# Shaping an antibody interface for a TNase-like protein

The target is a TNase-like domain-containing protein from metagenomes, and the sequence shown may be just one domain of it. Its binding site combines several loops with neighbouring helices.

Target sequence: MPPHDFKLFPELTNNQMQFYYFDSPHKQMVEPFDAKVVRVKDGDTIQVTMDDRDFDFPIRLSRIAAPELKERGGLASQKWLAKEIEGEDVQIVLTPQRVEKWGRLLAEIYHIGLSLNQQSLEQGYSIKFEEIENAAIS

Starting antibody Fv: VH: QVQLVQSGAEVKKPGASVKVSCKASGYTFTSYGINWMRQAPGQGLEWMGWIMPRILFIKYADKFQGRVTFTLDTSISTAYMELSRLRSDDTAVYYCARQSNSDTASDYWGQGTLVTVSS VL: DVVMTQSPLSLPVTLGQPASISCRSSQSLLYSDGNNDLHWYLQKPGQSPQLLIYKASNRFSGVPDRFSGSGSGTDFTLKISRVEAEDVGVYYCMQSLHFPYTFGQGTKLEIK

The two are predicted to dock like this:
């Protein structure tokens, strides 16, 4: 088996866990956890920090898609999410897949008991999306 | 309370364009998507596309790509559908409908706008 | 495109009797939240379509409880427990998980 590049891909997929789990220099996230939102990158991606890791890492909001920041509506979607959770503590609830095809953790995000994924959909800042693709809204 | 009111019937010649309006009331216009459908006489429903006002997302059904344009005037809570290069098989009743964002259902529909294309 | 196939296309029913309409999709309509993005509409003669059932089994506001929806994945059913005269019209299923959104062909319900 070739070695895994934990610097480039810090998150192990479920399949990779059976081969590389004990090689990981950091805790692999498998259960819900709390984190602080350092920055909201766009309407479906946040950067977080937690005590158990010495690096910030991205979380992709599951089951929704928002425009990329540079696309039409991307700024509005990003600003809404940032207003709700930037600088706040949130609960990260991983999907069964845990890691999407670009190597990011894939999760439902809760703040004060409310899902930001669901609120984003309800308020019109995102659309329903299958997590297999992290496609930009065109 | 929620209401979508469409513009009146139109008669057009082949090659022309038509622009149908859909004025919304009774809810926050920018918080819901708008679907556009059509129904040819005696036929079923056909989805033409969708627009999400808040994030400015537009999706056209491939069949209409290049001929249909969706626009908005949020100051008057109105959506528009323009179909160009009309042909006789574009004769149909055109509907707008509000899309529930999380359920993706079309919950409230306009009354329909008959567009007749004949020479 | 997701093909939506309704059965039957014509449904004559005696007043007070039950009715059942089938809708089959060429792809699964199960979304990752556990719900199916399958909706039922009724178009009464001369009217716009109206929402009856959303997400396979949820009755829309004001819809009588004689209407019910069931199914998951690719096979869905709309049932009317006791048909009334006001139920006459064309019933459509619609999917809203995969672009483009697509409708079934319609089922014309008539009183015989």
């Amino acid at each position: 088996m070739p070695p895994h590049d934990f610097k480039l891909f810090p998150e192990l997929t479920n399949n990779q866990m059976q081969f590389y789990y004990f090689d990981s220099p950091h805790k692999q996230m498998v259960e819900p956890f709390d984190a602080k939102v350092v920055r909201v990158k766009d309407g479906d991606t946040i950067q977080v920090t937690m005590d158990d890791r010495d690096f910030d890492f991205p979380i992709r909001l599951s089951r929704i898609a928002a425009p990329e920041l540079k696309e039409r509506g991307g700024l509005a979607s990003q600003k809404w999410l940032a207003k709700e959770i930037e600088g706040e503590d949130v609960q990260i609830v991983l999907t069964p897949q845990r890691v999407e095809k670009w190597g990011r953790l894939l999760a439902e995000i809760y703040h004060i008991g409310l899902s930001l994924n669901q609120q984003s959909l309800e308020q019109g800042y995102s659309i329903k999306f299958e997590e297999i693709e992290n496609a930009a809204i065109s | 309370q929620v209401q979508l009111v469409q513009s009146g019937a139109e008669v057009k010649k082949p090659g022309a364009s038509v622009k149908v309006s859909c004025k919304a009331s009774g809810y926050t216009f920018t918080s819901y998507g708008i679907n556009w459908m059509r129904q040819a006489p005696g036929q079923g429903l056909e989805w033409m596309g969708w627009i999400m006002p808040r994030i400015l997302f537009i999706k056209y059904a491939d069949k209409f790509q290049g001929r249909v344009t969706f626009t908005l005037d949020t100051s008057i809570s109105t959506a528009y559908m323009e179909l160009s290069r009309l042909r006789s098989d574009d004769t149909a009743v055109y509907y707008c409908a509000r899309q529930s964002n999380s359920d993706t259902a079309s919950d409230y529909w306009g009354q329909g706008t008959l567009v007749t294309v004949s020479s | 495109d997701v093909v939506m196939t309704q059965s039957p296309l014509s449904l004559p029913v005696t007043l007070g009797q039950p009715a059942s309409i089938s809708c089959r999709s060429s792809q699964s309509l199960l979304y990752s939240d556990g719900n199916n993005d399958l909706h039922w509409y009724l178009q009464k003669p001369g009217q716009s379509p109206q929402l009856l059932i959303y997400k396979a089994s949820n009755r829309f506001s004001g819809v009588p409880d004689r209407f019910s929806g069931s199914g998951s994945g690719t096979d869905f059913t709309l049932k009317i427990s006791r048909v009334e005269a006001e139920d006459v019209g064309v019933y459509y299923c619609m999917q809203s998980l995969h672009f483009p959104y697509t409708f079934g062909q319609g089922t014309k319900l008539e009183i015989k």

Numbering runs sequentially along each chain and follows no antibody scheme. Binder residues are marked VH or VL, and unmarked residues belong to the target. All structures and binding effects here are predicted by computation, not measured. Each candidate is compared with the baseline, the best design so far.

## The CDR-H2 loop

Problem: Would F to W at position 57 of VH disrupt binding?

Solution: No, predicted binding is greatly enhanced. VH F57 lies against I127 and I137. Tryptophan keeps I127, reaches A65, A66, P67, E71 and S126, and hydrogen bonds to E71. Its larger ring and NH donor probably suit this partly nonpolar, partly acidic patch. The edit enters the baseline.

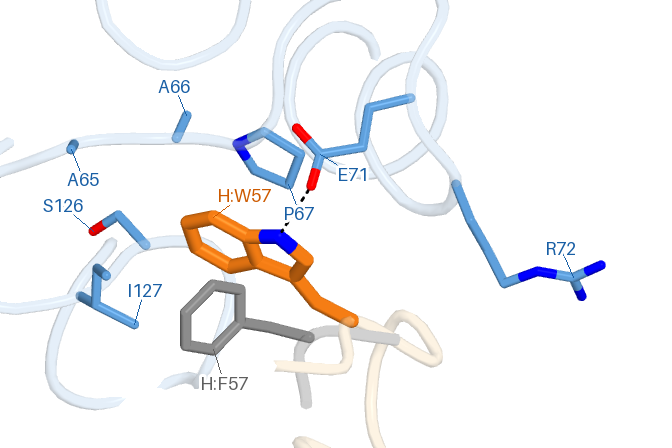
F to W at VH position 57, with the old side chain gray, the new one orange, and target residues including P67, E71 and I127 blue. Throughout, dashed lines are the polar contacts of just the one model drawn; some don't hold up in repeat predictions, and the text doesn't count them.

Problem: Is M to L at position 52 of VH a favourable edit?

Solution: It is predicted to be neutral. Both nonpolar side chains rest on G124, so leucine seems to do the same job. The baseline keeps methionine.

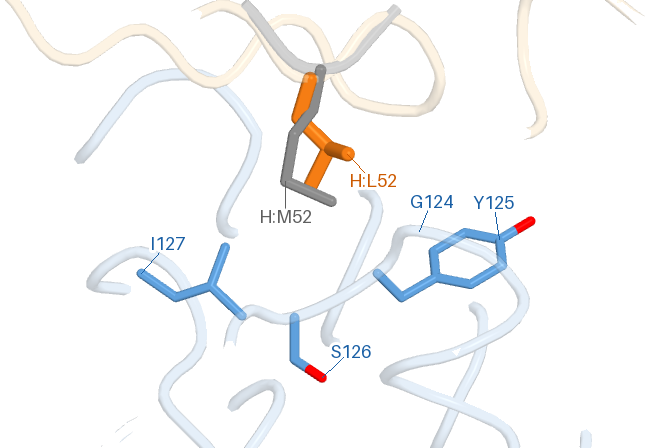
M to L at VH position 52, beside target G124, Y125, S126 and I127.

## CDR-H2 and the surrounding loops

Problem: Do I to F at position 55 of VH and Y to W at position 31 of VL give the target a stronger partner?

Solution: Yes, a stronger partner is predicted. In a shifted pose, VH F55 keeps isoleucine's contacts with P67, G73 and Y125, leaves A76, and adds S126 and I127. In CDR-L1, VL W31 gives up tyrosine's hydrogen bonds to R63 and contact with E130, stays against R63 and K128, and gains L121.

Hydrogen bonds also appear from VH S31 to the Q123 backbone, VH R54 to the G124 backbone, and the VH P53 backbone to R72, while VH W57 loses its bond to E71. Broader aromatic packing may explain the gain, though this candidate cannot apportion the credit. Both edits enter the baseline.

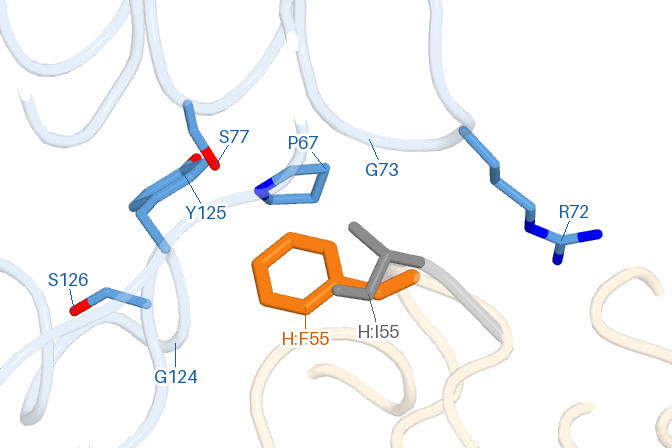
I to F at VH position 55, near target P67, G73, Y125 and S126, with the old binder laid onto the new pose.

Problem: Is complex formation favoured or disfavoured by L to G at position 56 of VH together with F to L at position 99 of VL?

Solution: Neither; predicted formation is about the same. Glycine loses most of VH L56's contact with R72. In CDR-L3, VL L99 meets I137 where phenylalanine meets E131, and VL W31 picks up E130. The gains may offset the losses. Neither edit is kept.

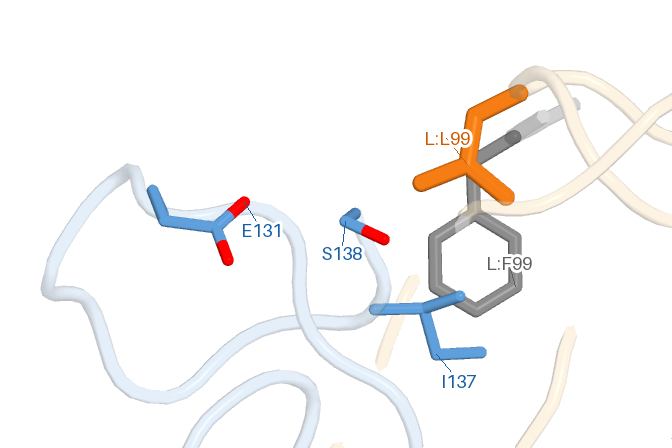
F to L at VL position 99, with target E131, I137 and S138.

Problem: Imagine the baseline with only L to G at position 56 and N to F at position 101, both in VH. How would its affinity compare?

Solution: Predicted affinity is much lower. VH G56 trades leucine's R72 contact for a backbone hydrogen bond to S138. In CDR-H3, VH F101 keeps L121 and reaches G124 and I127, but loses asparagine's hydrogen bond to the S126 backbone. VH F55 also leaves I127. Since the glycine is tolerated in the previous pairing, the likelier cause is a bulky ring replacing a small polar group. The baseline stands.

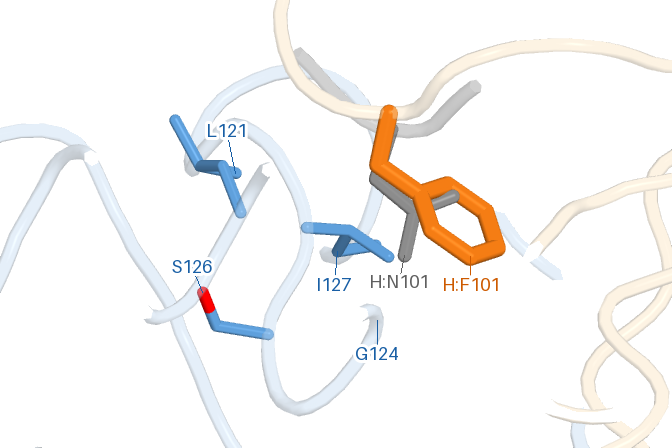
N to F at VH position 101, among target L121, G124, S126 and I127.

Problem: Would F to I at position 55 of VH, with F to I at position 99 of VL, disrupt binding?

Solution: Yes, severe disruption is predicted. The pose shifts, and VH I55 gains A76 but loses S126 and I127. VL I99 leaves E131 and only grazes I127. The hydrogen bonds from VH S31 and VH P53 disappear. Branched side chains may replace flat rings poorly here, although the two effects are not separated. Both edits are dropped.

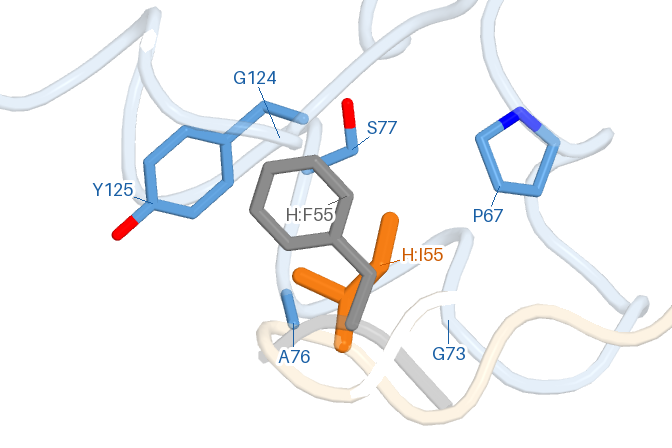
F to I at VH position 55, near target P67, G73, A76 and Y125, with the old binder laid onto the new pose.

Problem: Is F to L at position 99 of VL favourable on its own?

Solution: No, it is predicted to be unfavourable. Phenylalanine rests against E131, whereas leucine finds no lasting contact, and VL W31 loses L121. In the earlier pairing with VH G56, this leucine reaches I137, so its cost may depend on whether it finds another contact. The baseline keeps phenylalanine.

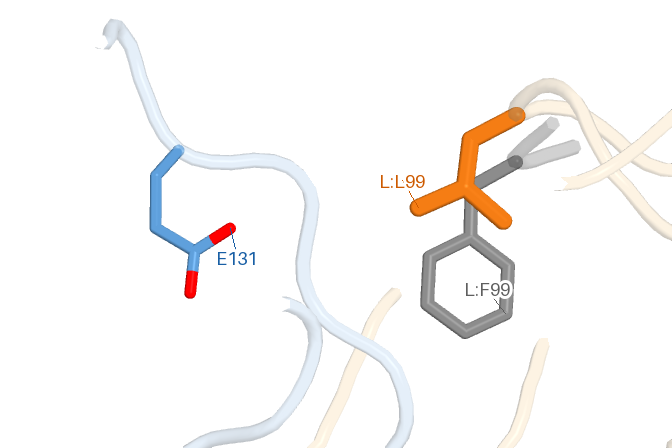
F to L at VL position 99, with target E131.

Problem: Does S to M at position 31 of VH give the target a stronger partner?

Solution: No, an equivalent one is predicted. This CDR-H1 serine hydrogen bonds to the Q123 backbone. Methionine leans on Q123 instead, and VH R54 gains packing against G124, plausibly an even exchange. Serine stays.

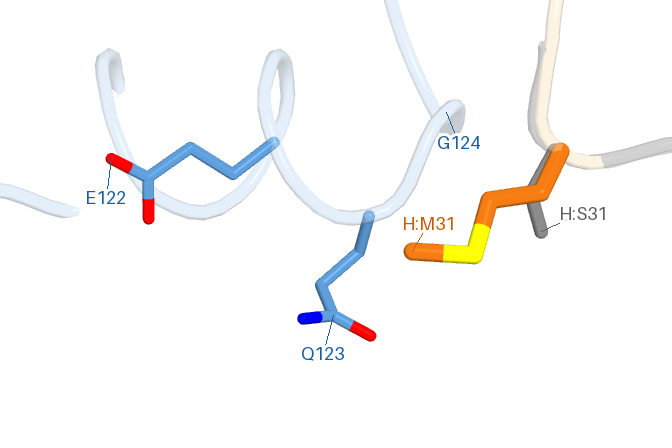
S to M at VH position 31, beside target E122, Q123 and G124.

Problem: Is complex formation favoured or disfavoured by P to W at position 53 of VH with D to E at position 33 of VL?

Solution: It is strongly disfavoured in the prediction. In the baseline, the VH P53 backbone hydrogen bonds to R72, and VL D33 in CDR-L1 just brushes R63. The candidate cannot be placed reliably, so no new contacts explain the result. Replacing a rigid proline with a large ring could distort CDR-H2, but neither edit is isolated. Neither is kept.

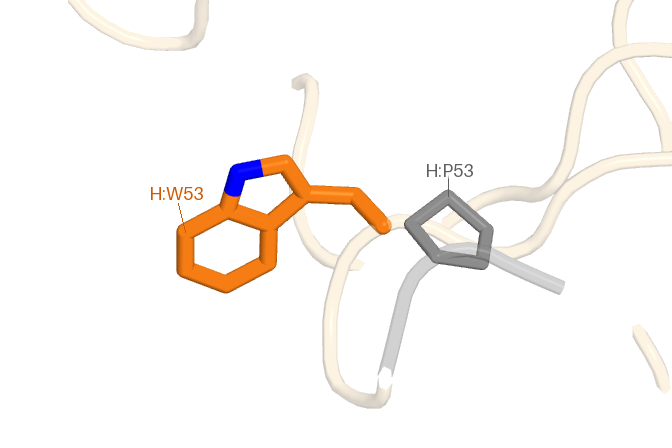
A close-up of P to W at VH position 53.

## Along CDR-H2

Problem: Imagine a binder differing from the baseline only by R to Y at position 54 of VH. How would its affinity compare?

Solution: Much lower affinity is expected. VH R54 hydrogen bonds to the backbones of Q123 and G124 and lies against Y125. The tyrosine version has no dependable pose, leaving the cause uncertain. A stiff ring may not fit where flexible arginine does. Arginine stays.

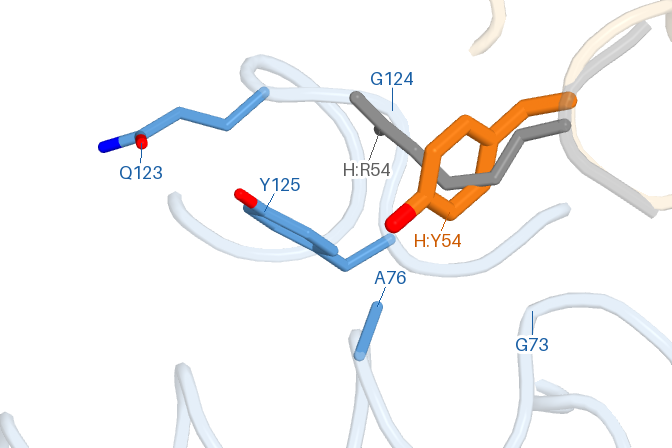
R to Y at VH position 54, with target G73, Q123, G124 and Y125.

Problem: Would P to E at position 53 and I to H at position 58, both in VH, disrupt binding?

Solution: Yes, predicted binding is badly disrupted. In the baseline, VH P53 bonds to R72 through its backbone, while VH I58 only skims A135 and A136. No trustworthy pose emerges to show new contacts. Both pairings that replace this proline fare poorly, which suggests a role in loop shape without proving it. The baseline is unchanged.

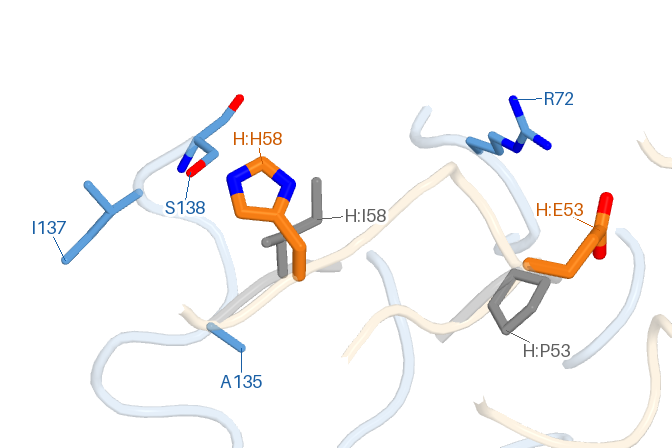
P to E at VH position 53 and I to H at VH position 58, laid onto the earlier pose, with target R72, A135 and I137.

Problem: Are R to L at position 54 and W to F at position 57, both in VH, favourable together?

Solution: No, they are predicted to be very unfavourable. VH L54 touches G73 and Y125 but lacks arginine's hydrogen bonds. VH F57 keeps I127 and I132 while losing A66 and P67. Given tryptophan's earlier advantage, the smaller ring probably contributes, and leucine's share is unknown. Both edits are dropped.

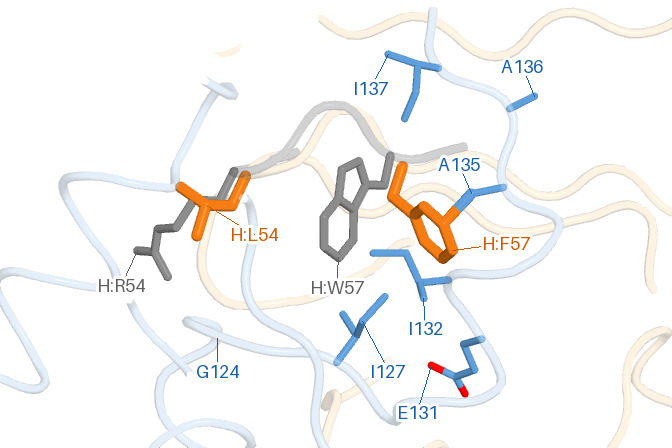
R to L at VH position 54 and W to F at VH position 57, with target G124, I127 and I132.

Problem: Do R to G at position 54 and L to G at position 56, both in VH, give the target a stronger partner?

Solution: No, the modelled partner is about equivalent. Arginine's hydrogen bonds and leucine's packing vanish, leaving faint contacts with R72 and G73, and VH S31, VH M52 and VH F55 also lose contacts. These losses do not explain the tolerance. Arginine appears dispensable in this pairing, so tyrosine's earlier cost may reflect poor fit more than missing bonds. The baseline stands.

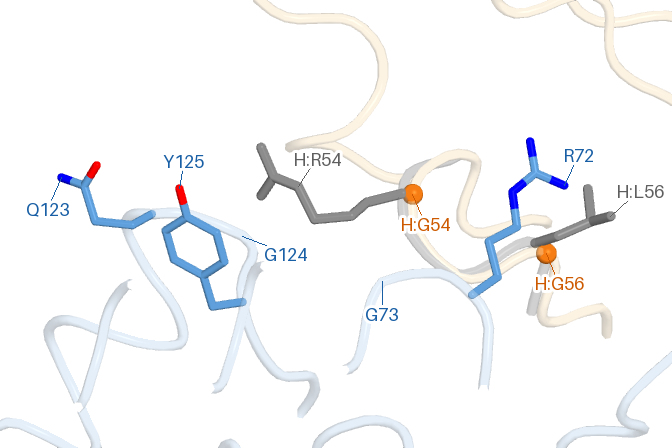
R to G at VH position 54 and L to G at VH position 56, with target R72, G73, Q123 and G124.

Problem: Is complex formation favoured or disfavoured by F to L at position 55 of VH?

Solution: It is predicted to be strongly disfavoured. Leucine retains P67, G73 and Y125 but misses S126 and I127. VH S31, VH P53 and VH R54 lose hydrogen bonds, although CDR-H3 gains others. Nonpolar character alone seems insufficient, and the ring may help seat the whole loop. Phenylalanine stays.

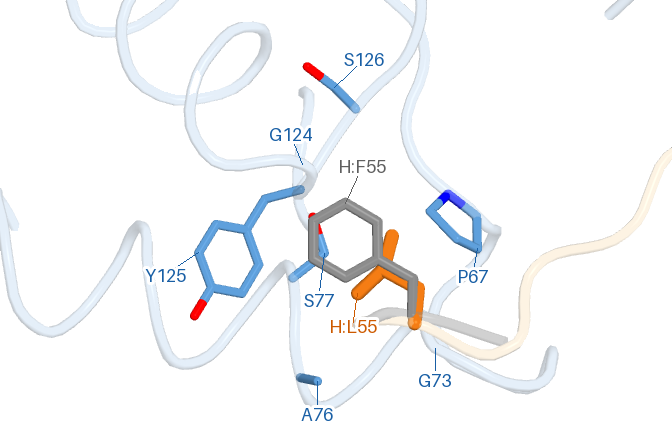
F to L at VH position 55, near target P67, G73, Y125 and S126, with the old binder laid onto the new pose.

Problem: Imagine instead F to M at position 55 of VH. How would affinity compare with the baseline?

Solution: Computed affinity is much lower. Methionine keeps P67, Y125 and S126 and adds G124, but loses G73 and I127. Like isoleucine and leucine, it apparently cannot span the patch as a flat ring does. The edit is dropped.

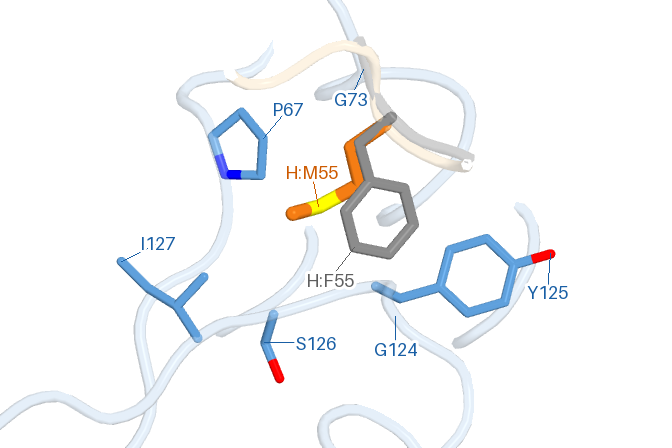
F to M at VH position 55, near target P67, G73, Y125 and I127, with the old binder laid onto the new pose.

## CDR-L1 with CDR-H2

Problem: Would M to L at position 52 of VH, with W to Y at position 31 of VL, disrupt binding?

Solution: Yes, a large loss is predicted. VH L52 leaves G124 and scarcely reaches I127, which VH F55 loses. VL Y31 keeps K128 and hydrogen bonds to the R63 and F129 backbones, but lacks tryptophan's packing against R63 and L121. The VH edit alone is neutral on an earlier baseline, so losing tryptophan is the likelier cause. Neither edit is kept.

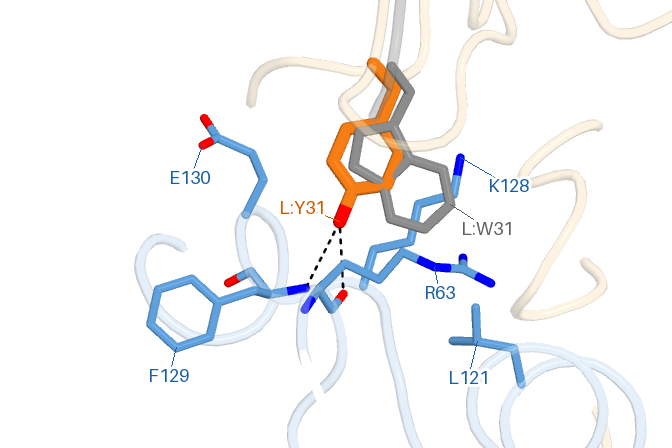
W to Y at VL position 31, with target R63, L121, K128 and F129.

## The whole interface

The best design carries F to W at VH position 57, I to F at VH position 55 and Y to W at VL position 31. It is predicted to bind far better than the start, and its interface is modelled with confidence.

Final sequence: VH: QVQLVQSGAEVKKPGASVKVSCKASGYTFTSYGINWMRQAPGQGLEWMGWIMPRFLWIKYADKFQGRVTFTLDTSISTAYMELSRLRSDDTAVYYCARQSNSDTASDYWGQGTLVTVSS VL: DVVMTQSPLSLPVTLGQPASISCRSSQSLLWSDGNNDLHWYLQKPGQSPQLLIYKASNRFSGVPDRFSGSGSGTDFTLKISRVEAEDVGVYYCMQSLHFPYTFGQGTKLEIK

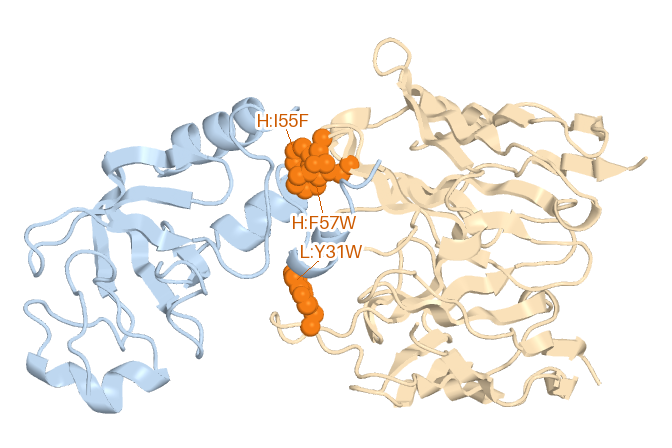
The final complex, with the target pale blue, the binder pale orange, and side chains that differ from the start as orange spheres.

The predictions favour large aromatic side chains at three positions: VH W57 against A66, P67, I127 and I132; VH F55 spanning P67, G73 and Y125 to I127; and, on evidence from paired edits, VL W31 against R63, L121 and K128. They also favour keeping VL F99 beside E131 and, less certainly, rigid VH P53 and polar VH N101. The salt bridge from VL D37 to K128 is present in both the starting and final designs, but is untested.

There is some latitude at VH positions 31 and 52, and glycine is tolerated at VH positions 54 and 56 together, though none of these brings a predicted gain. The predictions argue against isoleucine, leucine or methionine at VH position 55, tyrosine at VH position 54, and smaller rings at VH position 57 or, probably, VL position 31.